The binder covers a patch of strands and loops on a PLAT/LH2 domain-containing protein from Nonomuraea, where aromatic and aliphatic side chains lie among charged and polar ones. All structures and changes in binding described here come from computation, not measurement.

Target sequence: MSSPNSTAITSIVARIATAPDDDDYATAKGSNMVFLGAAGREFRANRDDISTFEPESDNEYIFGEGANVTYPDQNDPRSTNLTLEHLNRNDVYIRYQTGNDSNESWRVERIDVTVTAANGSRVSYGVLAGRYKQWLGNEVGLKLSLNRR

Starting design: MSEEDRKEVERLLERVEKAVEMDDLYDPFDEFLKVLISLGSPAKNIAVRLQANALEAVEEDDFEGFKEALRDALEEALERANQ

Computed backbone of the complex, before any changes:
Amino acid sequence: MSSPNSTAITSIVARIATAPDDDDYATAKGSNMVFLGAAGREFRANRDDISTFEPESDNEYIFGEGANVTYPDQNDPRSTNLTLEHLNRNDVYIRYQTGNDSNESWRVERIDVTVTAANGSRVSYGVLAGRYKQWLGNEVGLKLSLNRR
Amino acid sequence: MSEEDRKEVERLLERVEKAVEMDDLYDPFDEFLKVLISLGSPAKNIAVRLQANALEAVEEDDFEGFKEALRDALEEALERANQ
């Protein structure tokens, strides 16, 4: 059990909003996957109880304590002893994975991430907070880095 | 690139040249991205570079940077179409 004063990460919460539908392009669905990179590891942002990344959706993905993601044990920052130090040394990003020949794209509206440590410290990251929306896909790039707040 | 795509890119370049503020750039940007996506792998490097430069400019509220990123990408697409 981690100490209440330790910088061990206990939870990561990602809030991911998808832009409105575009008739020419599908949003992420089917075999497409979205990963959150943090602290040198990737976590799959998927939930069994919703259709993920539907146009205009705005959903939370919780890893670690209070997890609501698919395969929560396989996507748990606690299982590899990740810390705020690991978080600070590594890029925080979203990565979209789709088939090699797929022309499907995902239009991202906004991403906010909050990381909580055992000592109660919280660190926040974000990207896209206005009219600019980012396309992710094989033809436009698959990765979107977040900025520390 | 089809003749229709070339004309659309030329039209978008003209709109970007006339832009005087950030709000003028978002629709041409989005329309151009749709063209780049439809062109597939040959246009991928243009699209990746455009989005990276545009995001940086938007985060800094840099109208001239956003406009230049979009102009440069549109011009590159036209140069490739003429080869």

This 83-residue minibinder meets the target with helices 2 and 3. Each step makes substitutions in the parent, the best design so far, and compares the variant with it.

## Step 1: Positions 29 and 58

With p.Phe29Ile + p.Val58Met, predicted affinity is essentially unchanged. Binder residues 29, in helix 2, and 58, in helix 3, pack against target Tyr132 both before and after. This ring seems to accept different hydrophobic neighbours without gaining from them, and the parent stays.

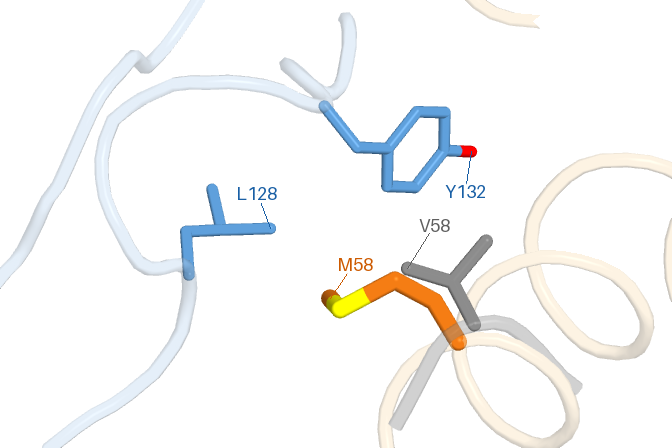
The p.Val58Met substitution near target Leu128 and Tyr132, with the old side chain gray, the new one orange and target residues blue. Each close-up shows one of several predicted models, with close polar atoms joined by dashes; the text goes by what most predictions agree on, which may be fewer bonds.

## Step 2: Positions 33 and 47

The variant p.Leu33Met + p.Ala47Tyr scores far below the parent in the prediction. Met33 keeps the leucine's contact with target Trp135, while Tyr47 extends the alanine's contact with target Val140 to Glu139. Nearby, binder Ile37 leaves Val140, and binder Ser41 and Lys44 lose their hydrogen bonds to the same target loop. A ring in place of a methyl group may wedge that loop away.

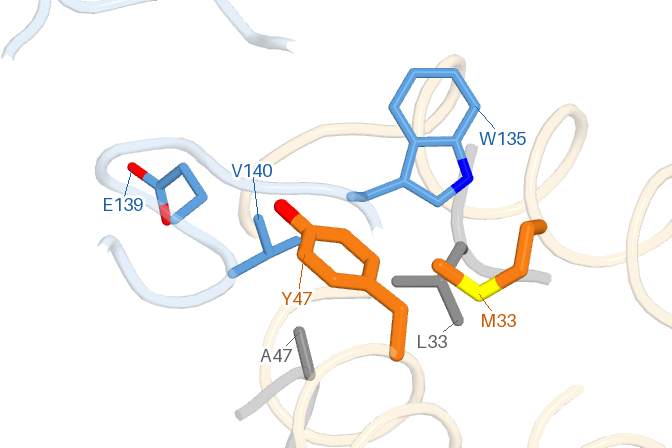
The p.Leu33Met and p.Ala47Tyr substitutions with target Trp135, Glu139 and Val140.

## Step 3: Positions 27, 33 and 34

Predicted affinity decreases with p.Asp27Ala + p.Leu33Phe + p.Lys34Gln, all in helix 2. Ala27 gives up a marginal contact with target Arg131, and neutral Gln34 rests against target Asp24 instead of forming the lysine's salt bridge to Asp22. Phe33 reaches target Val140 as well as Trp135, but binder Ile37 loses target Tyr25. Lost charge pairing and added bulk are both plausible costs.

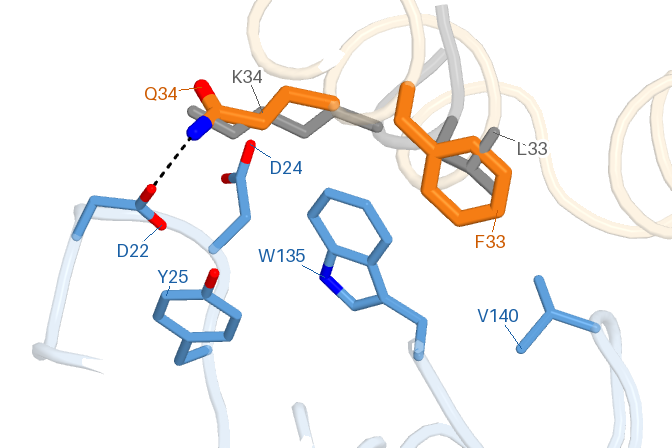
The p.Leu33Phe and p.Lys34Gln substitutions with target Asp22, Asp24, Tyr25, Trp135 and Val140.

## Step 4: Positions 47 and 51

Under p.Ala47Lys + p.Gln51Ser, the modelled interaction gets much weaker, and the binder has no reliable placement. In the parent, Gln51 of helix 3 packs against target Gln134 and Trp135 and hydrogen-bonds to the backbone of Trp135 and Val140. Serine is probably too short to do this, while Lys47 would bring bulk and charge against hydrophobic Val140.

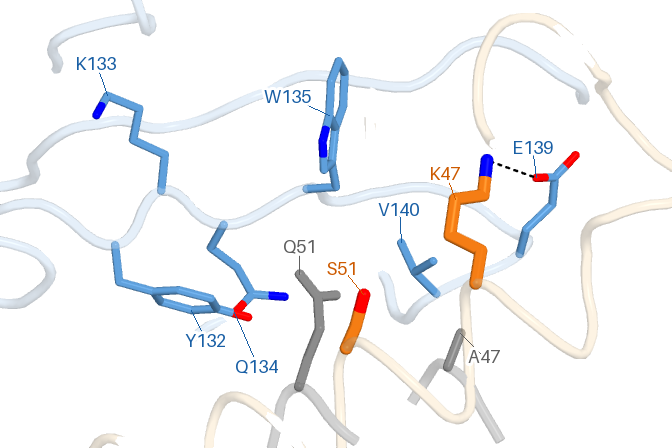
The p.Ala47Lys and p.Gln51Ser substitutions with target Tyr132 to Trp135, Glu139 and Val140.

## Step 5: Positions 33 and 55

The pair p.Leu33Arg + p.Leu55Lys comes out far behind in the prediction, which settles on no convincing complex. The parent's Leu33 and Leu55 cover target Trp135 and Tyr132, respectively. Burying charges against these rings would mean stripping them of water, a likely reason for the decline.

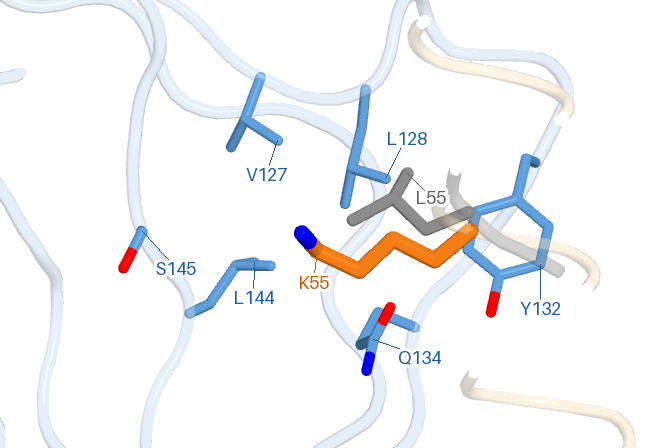
The p.Leu55Lys substitution with target Val127, Leu128, Tyr132, Gln134, Leu144 and Ser145.

## Step 6: Positions 23 and 38

For p.Asp23Ala + p.Ser38Met, the modelled interaction gets weaker. In helix 2, Met38 packs on target Tyr25, which the serine only grazes, but Ala23 cannot keep the aspartate's salt bridge to target Arg131. Binder Glu59 also loses its hydrogen bond to target Asn147. The new packing apparently does not repay these polar losses.

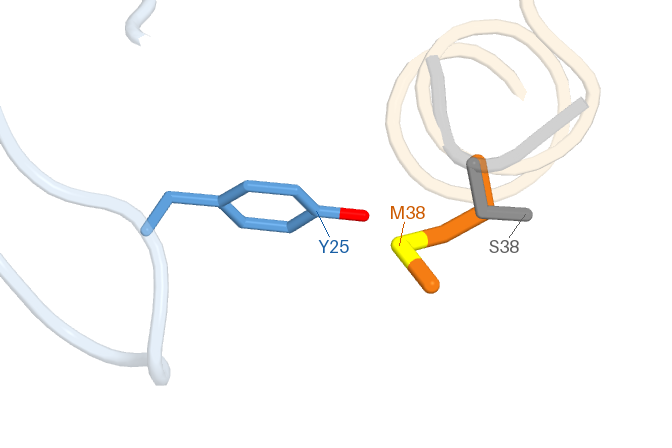
The p.Ser38Met substitution beside target Tyr25.

## Step 7: Positions 44 and 51

Predicted affinity decreases sharply with p.Lys44Asn + p.Gln51Asp, and the binder's position becomes uncertain. The parent's Lys44 lies along target Asn138 and Glu139, hydrogen-bonding to the Asn138 backbone, and asparagine has less reach. Asp51 is shorter than glutamine, charged and unable to donate a side-chain hydrogen bond, so it probably suits the target backbone poorly.

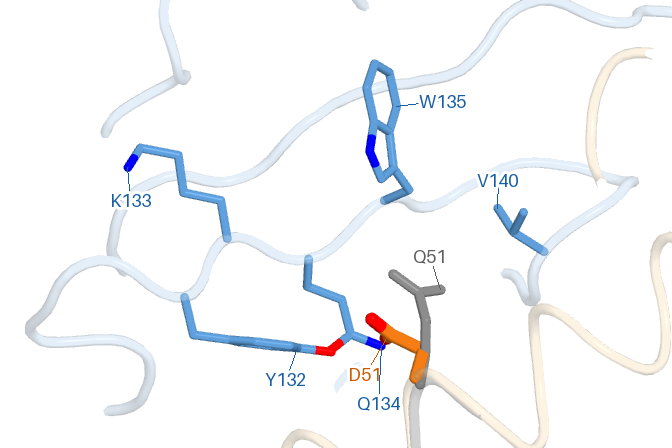
The p.Gln51Asp substitution, overlaid on the parent's pose, with target Tyr132 to Trp135 and Val140.

## Step 8: Positions 29, 33 and 59

The variant p.Phe29Gln + p.Leu33Val + p.Glu59Gln scores above the parent in the prediction. Gln29 keeps the packing on target Tyr132 and adds a hydrogen bond that phenylalanine cannot make. The smaller Val33 still touches target Trp135, now joined by binder Lys34, while Gln59 trades the glutamate's hydrogen bond to target Asn147 for faint contact. A better fit around the rings may be responsible, though no substitution can be credited alone. All three carry forward into the new parent.

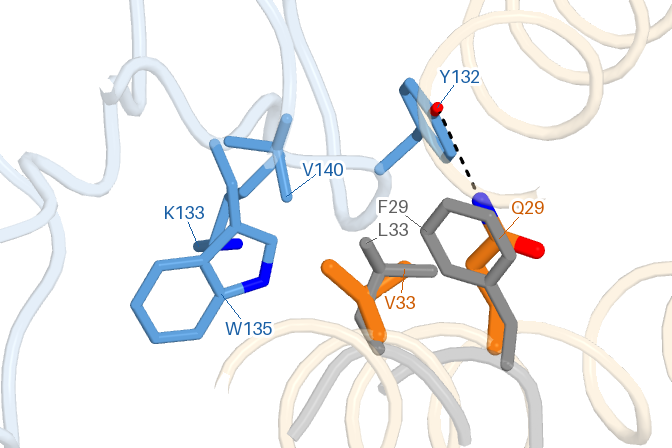
The p.Phe29Gln and p.Leu33Val substitutions with target Tyr132, Lys133, Trp135 and Val140.

## Step 9: Positions 14, 29 and 55

With p.Glu14Asp + p.Gln29Tyr + p.Leu55Phe, the modelled interaction gets far weaker. Binder residue 14, in helix 1, stays clear of the target, and Tyr29 retains the glutamine's contacts with target Tyr132. Phe55 adds target Leu144 to the leucine's partners, Val127 and Tyr132, but binder Ala54 loses Tyr132. The added rings may crowd this site.

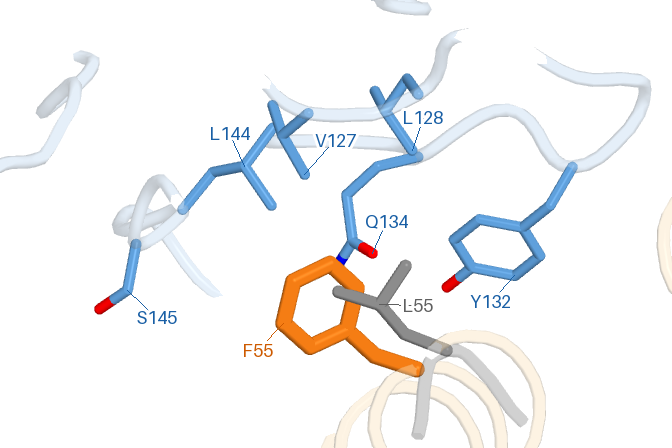
The p.Leu55Phe substitution with target Val127, Leu128, Tyr132, Gln134, Leu144 and Ser145.

## Step 10: Positions 48 and 51

The combination p.Val48Ile + p.Gln51Asp falls far behind in the prediction and yields no dependable binding geometry. Ile48 only modestly enlarges a valine that packs on target Val140. Suspicion therefore rests on losing the backbone hydrogen bonds of binder Gln51, as in steps 4 and 7, although that position is never changed alone.

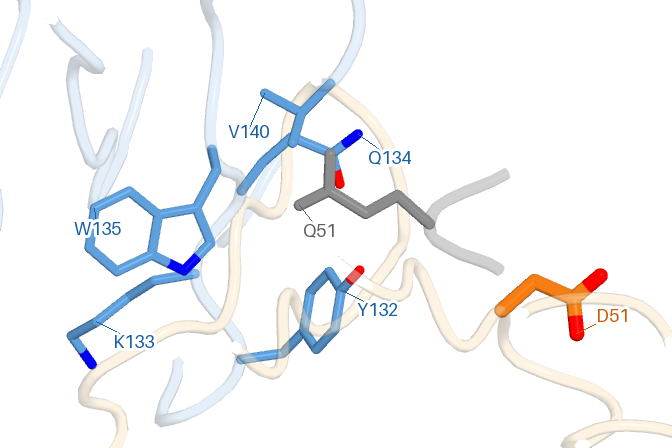
The p.Gln51Asp substitution, superimposed on the parent's pose, with target Tyr132 to Trp135 and Val140.

## Step 11: Positions 26, 27 and 66

Predicted affinity decreases steeply with p.Tyr26His + p.Asp27Phe + p.Phe66Arg. The parent's Tyr26 packs on target Arg131 and Tyr132, whereas His26 merely brushes Arg131. Phe27 forfeits the salt bridge that Asp27 now makes to Arg131, and Arg66, in helix 4, largely withdraws from Tyr132. Binder Val58 gains contact with Arg131, but this seems a poor substitute for aromatic cover and charge pairing.

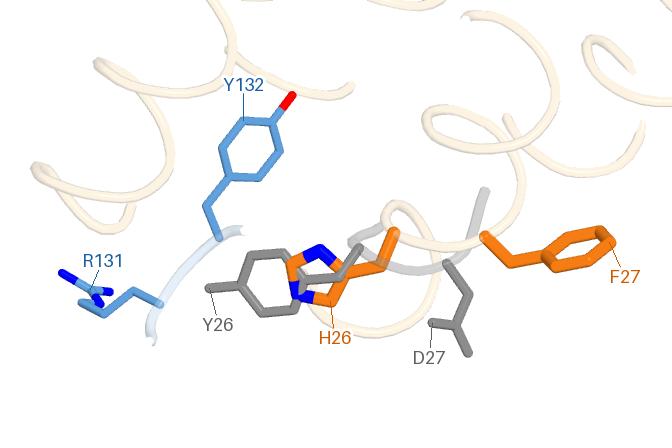
The p.Tyr26His and p.Asp27Phe substitutions with target Arg131 and Tyr132.

## Step 12: Positions 23, 26 and 29

The variant p.Asp23Glu + p.Tyr26Phe + p.Gln29Leu scores well below the parent in the prediction. Glu23 keeps the salt bridge to target Arg131 and Phe26 keeps the tyrosine's packing, while Leu29 touches target Tyr132 without a hydrogen bond. Binder Asp27 loses its salt bridge, Ala54 leaves Tyr132, and Gln51 loses its backbone hydrogen bond to that residue. Even modest changes here may shift how the helices sit.

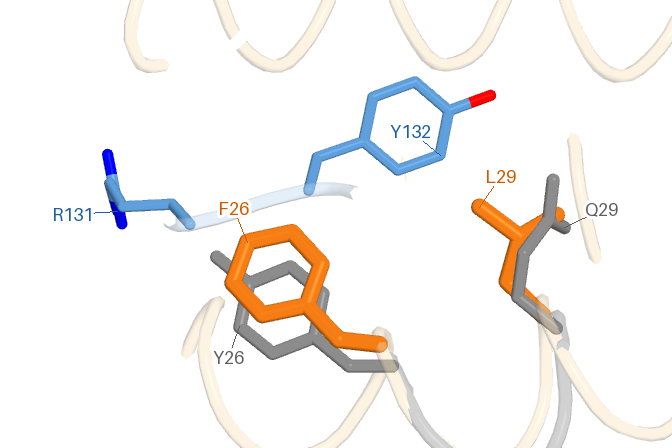
The p.Tyr26Phe and p.Gln29Leu substitutions with target Arg131 and Tyr132.

## Step 13: Positions 70 and 77

With p.Leu70Val + p.Ala77Leu, predicted affinity increases. Neither helix 4 position makes lasting contact with the target, before or after, and binder Gln29 even loses its hydrogen bond to target Tyr132. The contacts do not explain the gain; altered packing within the binder is one possibility. This variant becomes the parent.

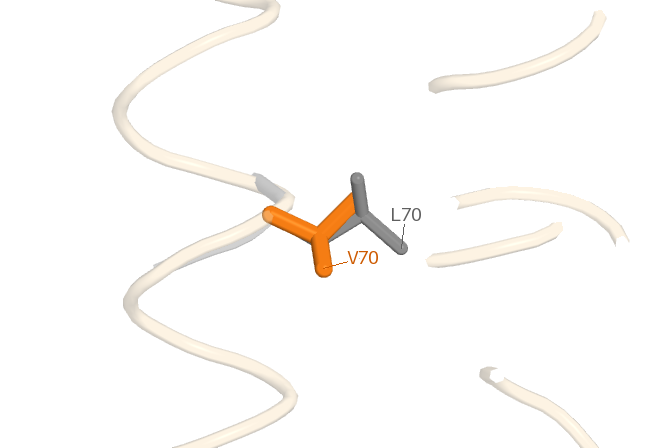
The p.Leu70Val substitution, with no target residue near enough to show.

## Step 14: Positions 44 and 54

The modelled interaction gets much weaker with p.Lys44His + p.Ala54Trp. His44 hydrogen-bonds to the backbone of target Asn138 and Glu139 but lacks the lysine's packing. Trp54 spreads beyond the alanine's partner, target Tyr132, onto Lys133 and Gln134, while binder Gln29 and Gln51 lose contacts with Tyr132. The large indole may displace its neighbours.

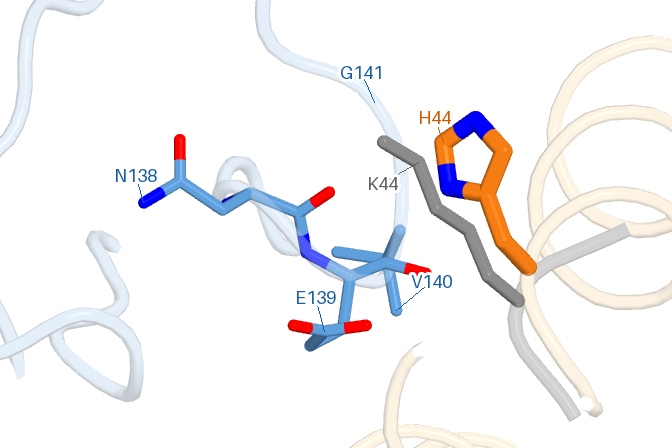
The p.Lys44His substitution beside target Asn138, Glu139, Val140 and Gly141.

## Step 15: Positions 26 and 66

In the prediction, p.Tyr26Gln + p.Phe66Tyr comes out far behind. Gln26 keeps contact with target Tyr132 but not Arg131, and binder Asp27 loses its salt bridge. Tyr66 packs more fully on Tyr132 than the phenylalanine does, evidently without compensating. Together with steps 11 and 12, this suggests that tyrosine at 26 helps organise the contacts around Arg131.

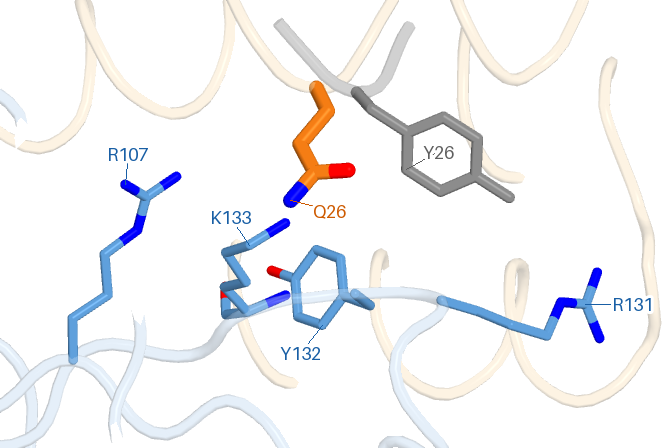
The p.Tyr26Gln substitution with target Arg107, Arg131, Tyr132 and Lys133.

## Step 16: Positions 8, 49 and 68

The variant p.Glu8Ser + p.Arg49Lys + p.Glu68Gln scores about level with the parent in the prediction. These positions, in helices 1, 3 and 4, have no persistent target contact in either design, which probably explains their tolerance. The parent is retained.

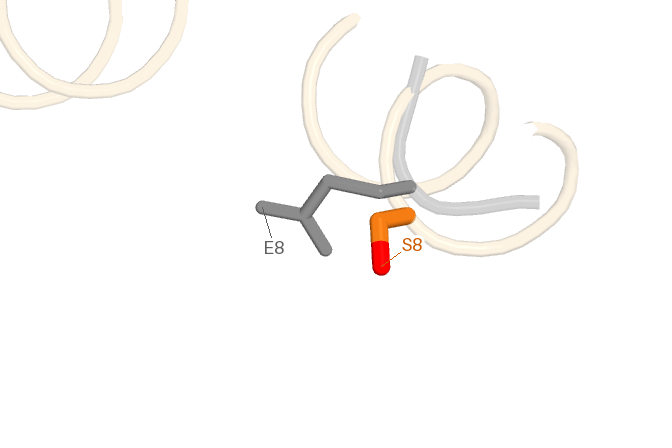
The p.Glu8Ser substitution, with no target residue close enough to draw.

## Step 17: Positions 33 and 37

Predicted affinity decreases greatly with p.Val33Ser + p.Ile37Leu. Leu37 keeps the isoleucine's partners, target Tyr25, Trp135 and Val140, but small, polar Ser33 scarcely reaches Trp135. Binder Lys34 and Gln51 also stop packing on that ring, suggesting that its hydrophobic cover has loosened.

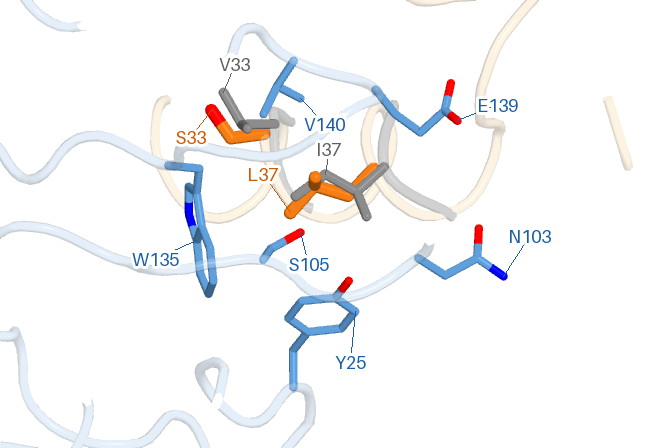
The p.Val33Ser and p.Ile37Leu substitutions with target Tyr25, Asn103, Ser105, Trp135, Glu139 and Val140.

## What the target asks of a binder

The best design is the step 13 variant, p.Phe29Gln + p.Leu33Val + p.Glu59Gln + p.Leu70Val + p.Ala77Leu. Its predicted affinity is far above that of the starting design, and its interface is modelled with confidence.

Final design: MSEEDRKEVERLLERVEKAVEMDDLYDPQDEFVKVLISLGSPAKNIAVRLQANALEAVQEDDFEGFKEAVRDALEELLERANQ

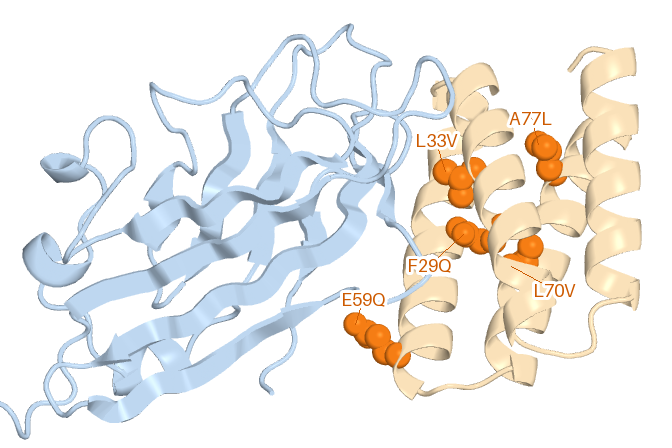
The final complex, with the target pale blue, the binder pale orange and side chains that differ from the start as orange spheres.

The predictions favor close cover of target Tyr132 and Trp135, though every step combines substitutions, so individual preferences remain inferences. Binder Tyr26, Gln29, Ala54, Leu55 and Val58 surround Tyr132, while compact, hydrophobic Val33 and Ile37 cover Trp135. Glutamine at binder position 51 supplies the reach and amide group to bond with the target backbone, and small Ala47 and Val48 fit against target Val140.

Around this centre, the predictions favor keeping charges paired: binder Asp23 and Asp27 with target Arg131, binder Asp30 with target Arg107, and binder Lys34 with target Asp22 and Asp23. Binder Ser41 and Lys44 hold the loop at target Asn138 and Glu139, and binder Gln59 hydrogen-bonds to target Asn147 in the final model.

They disfavor designs that put bulk at binder positions 47 or 54, charge at 33 and 55, a shorter side chain at 51, or a replacement for Tyr26. Extra contacts alone do not ensure a stronger predicted interaction, and residues away from the interface can matter too.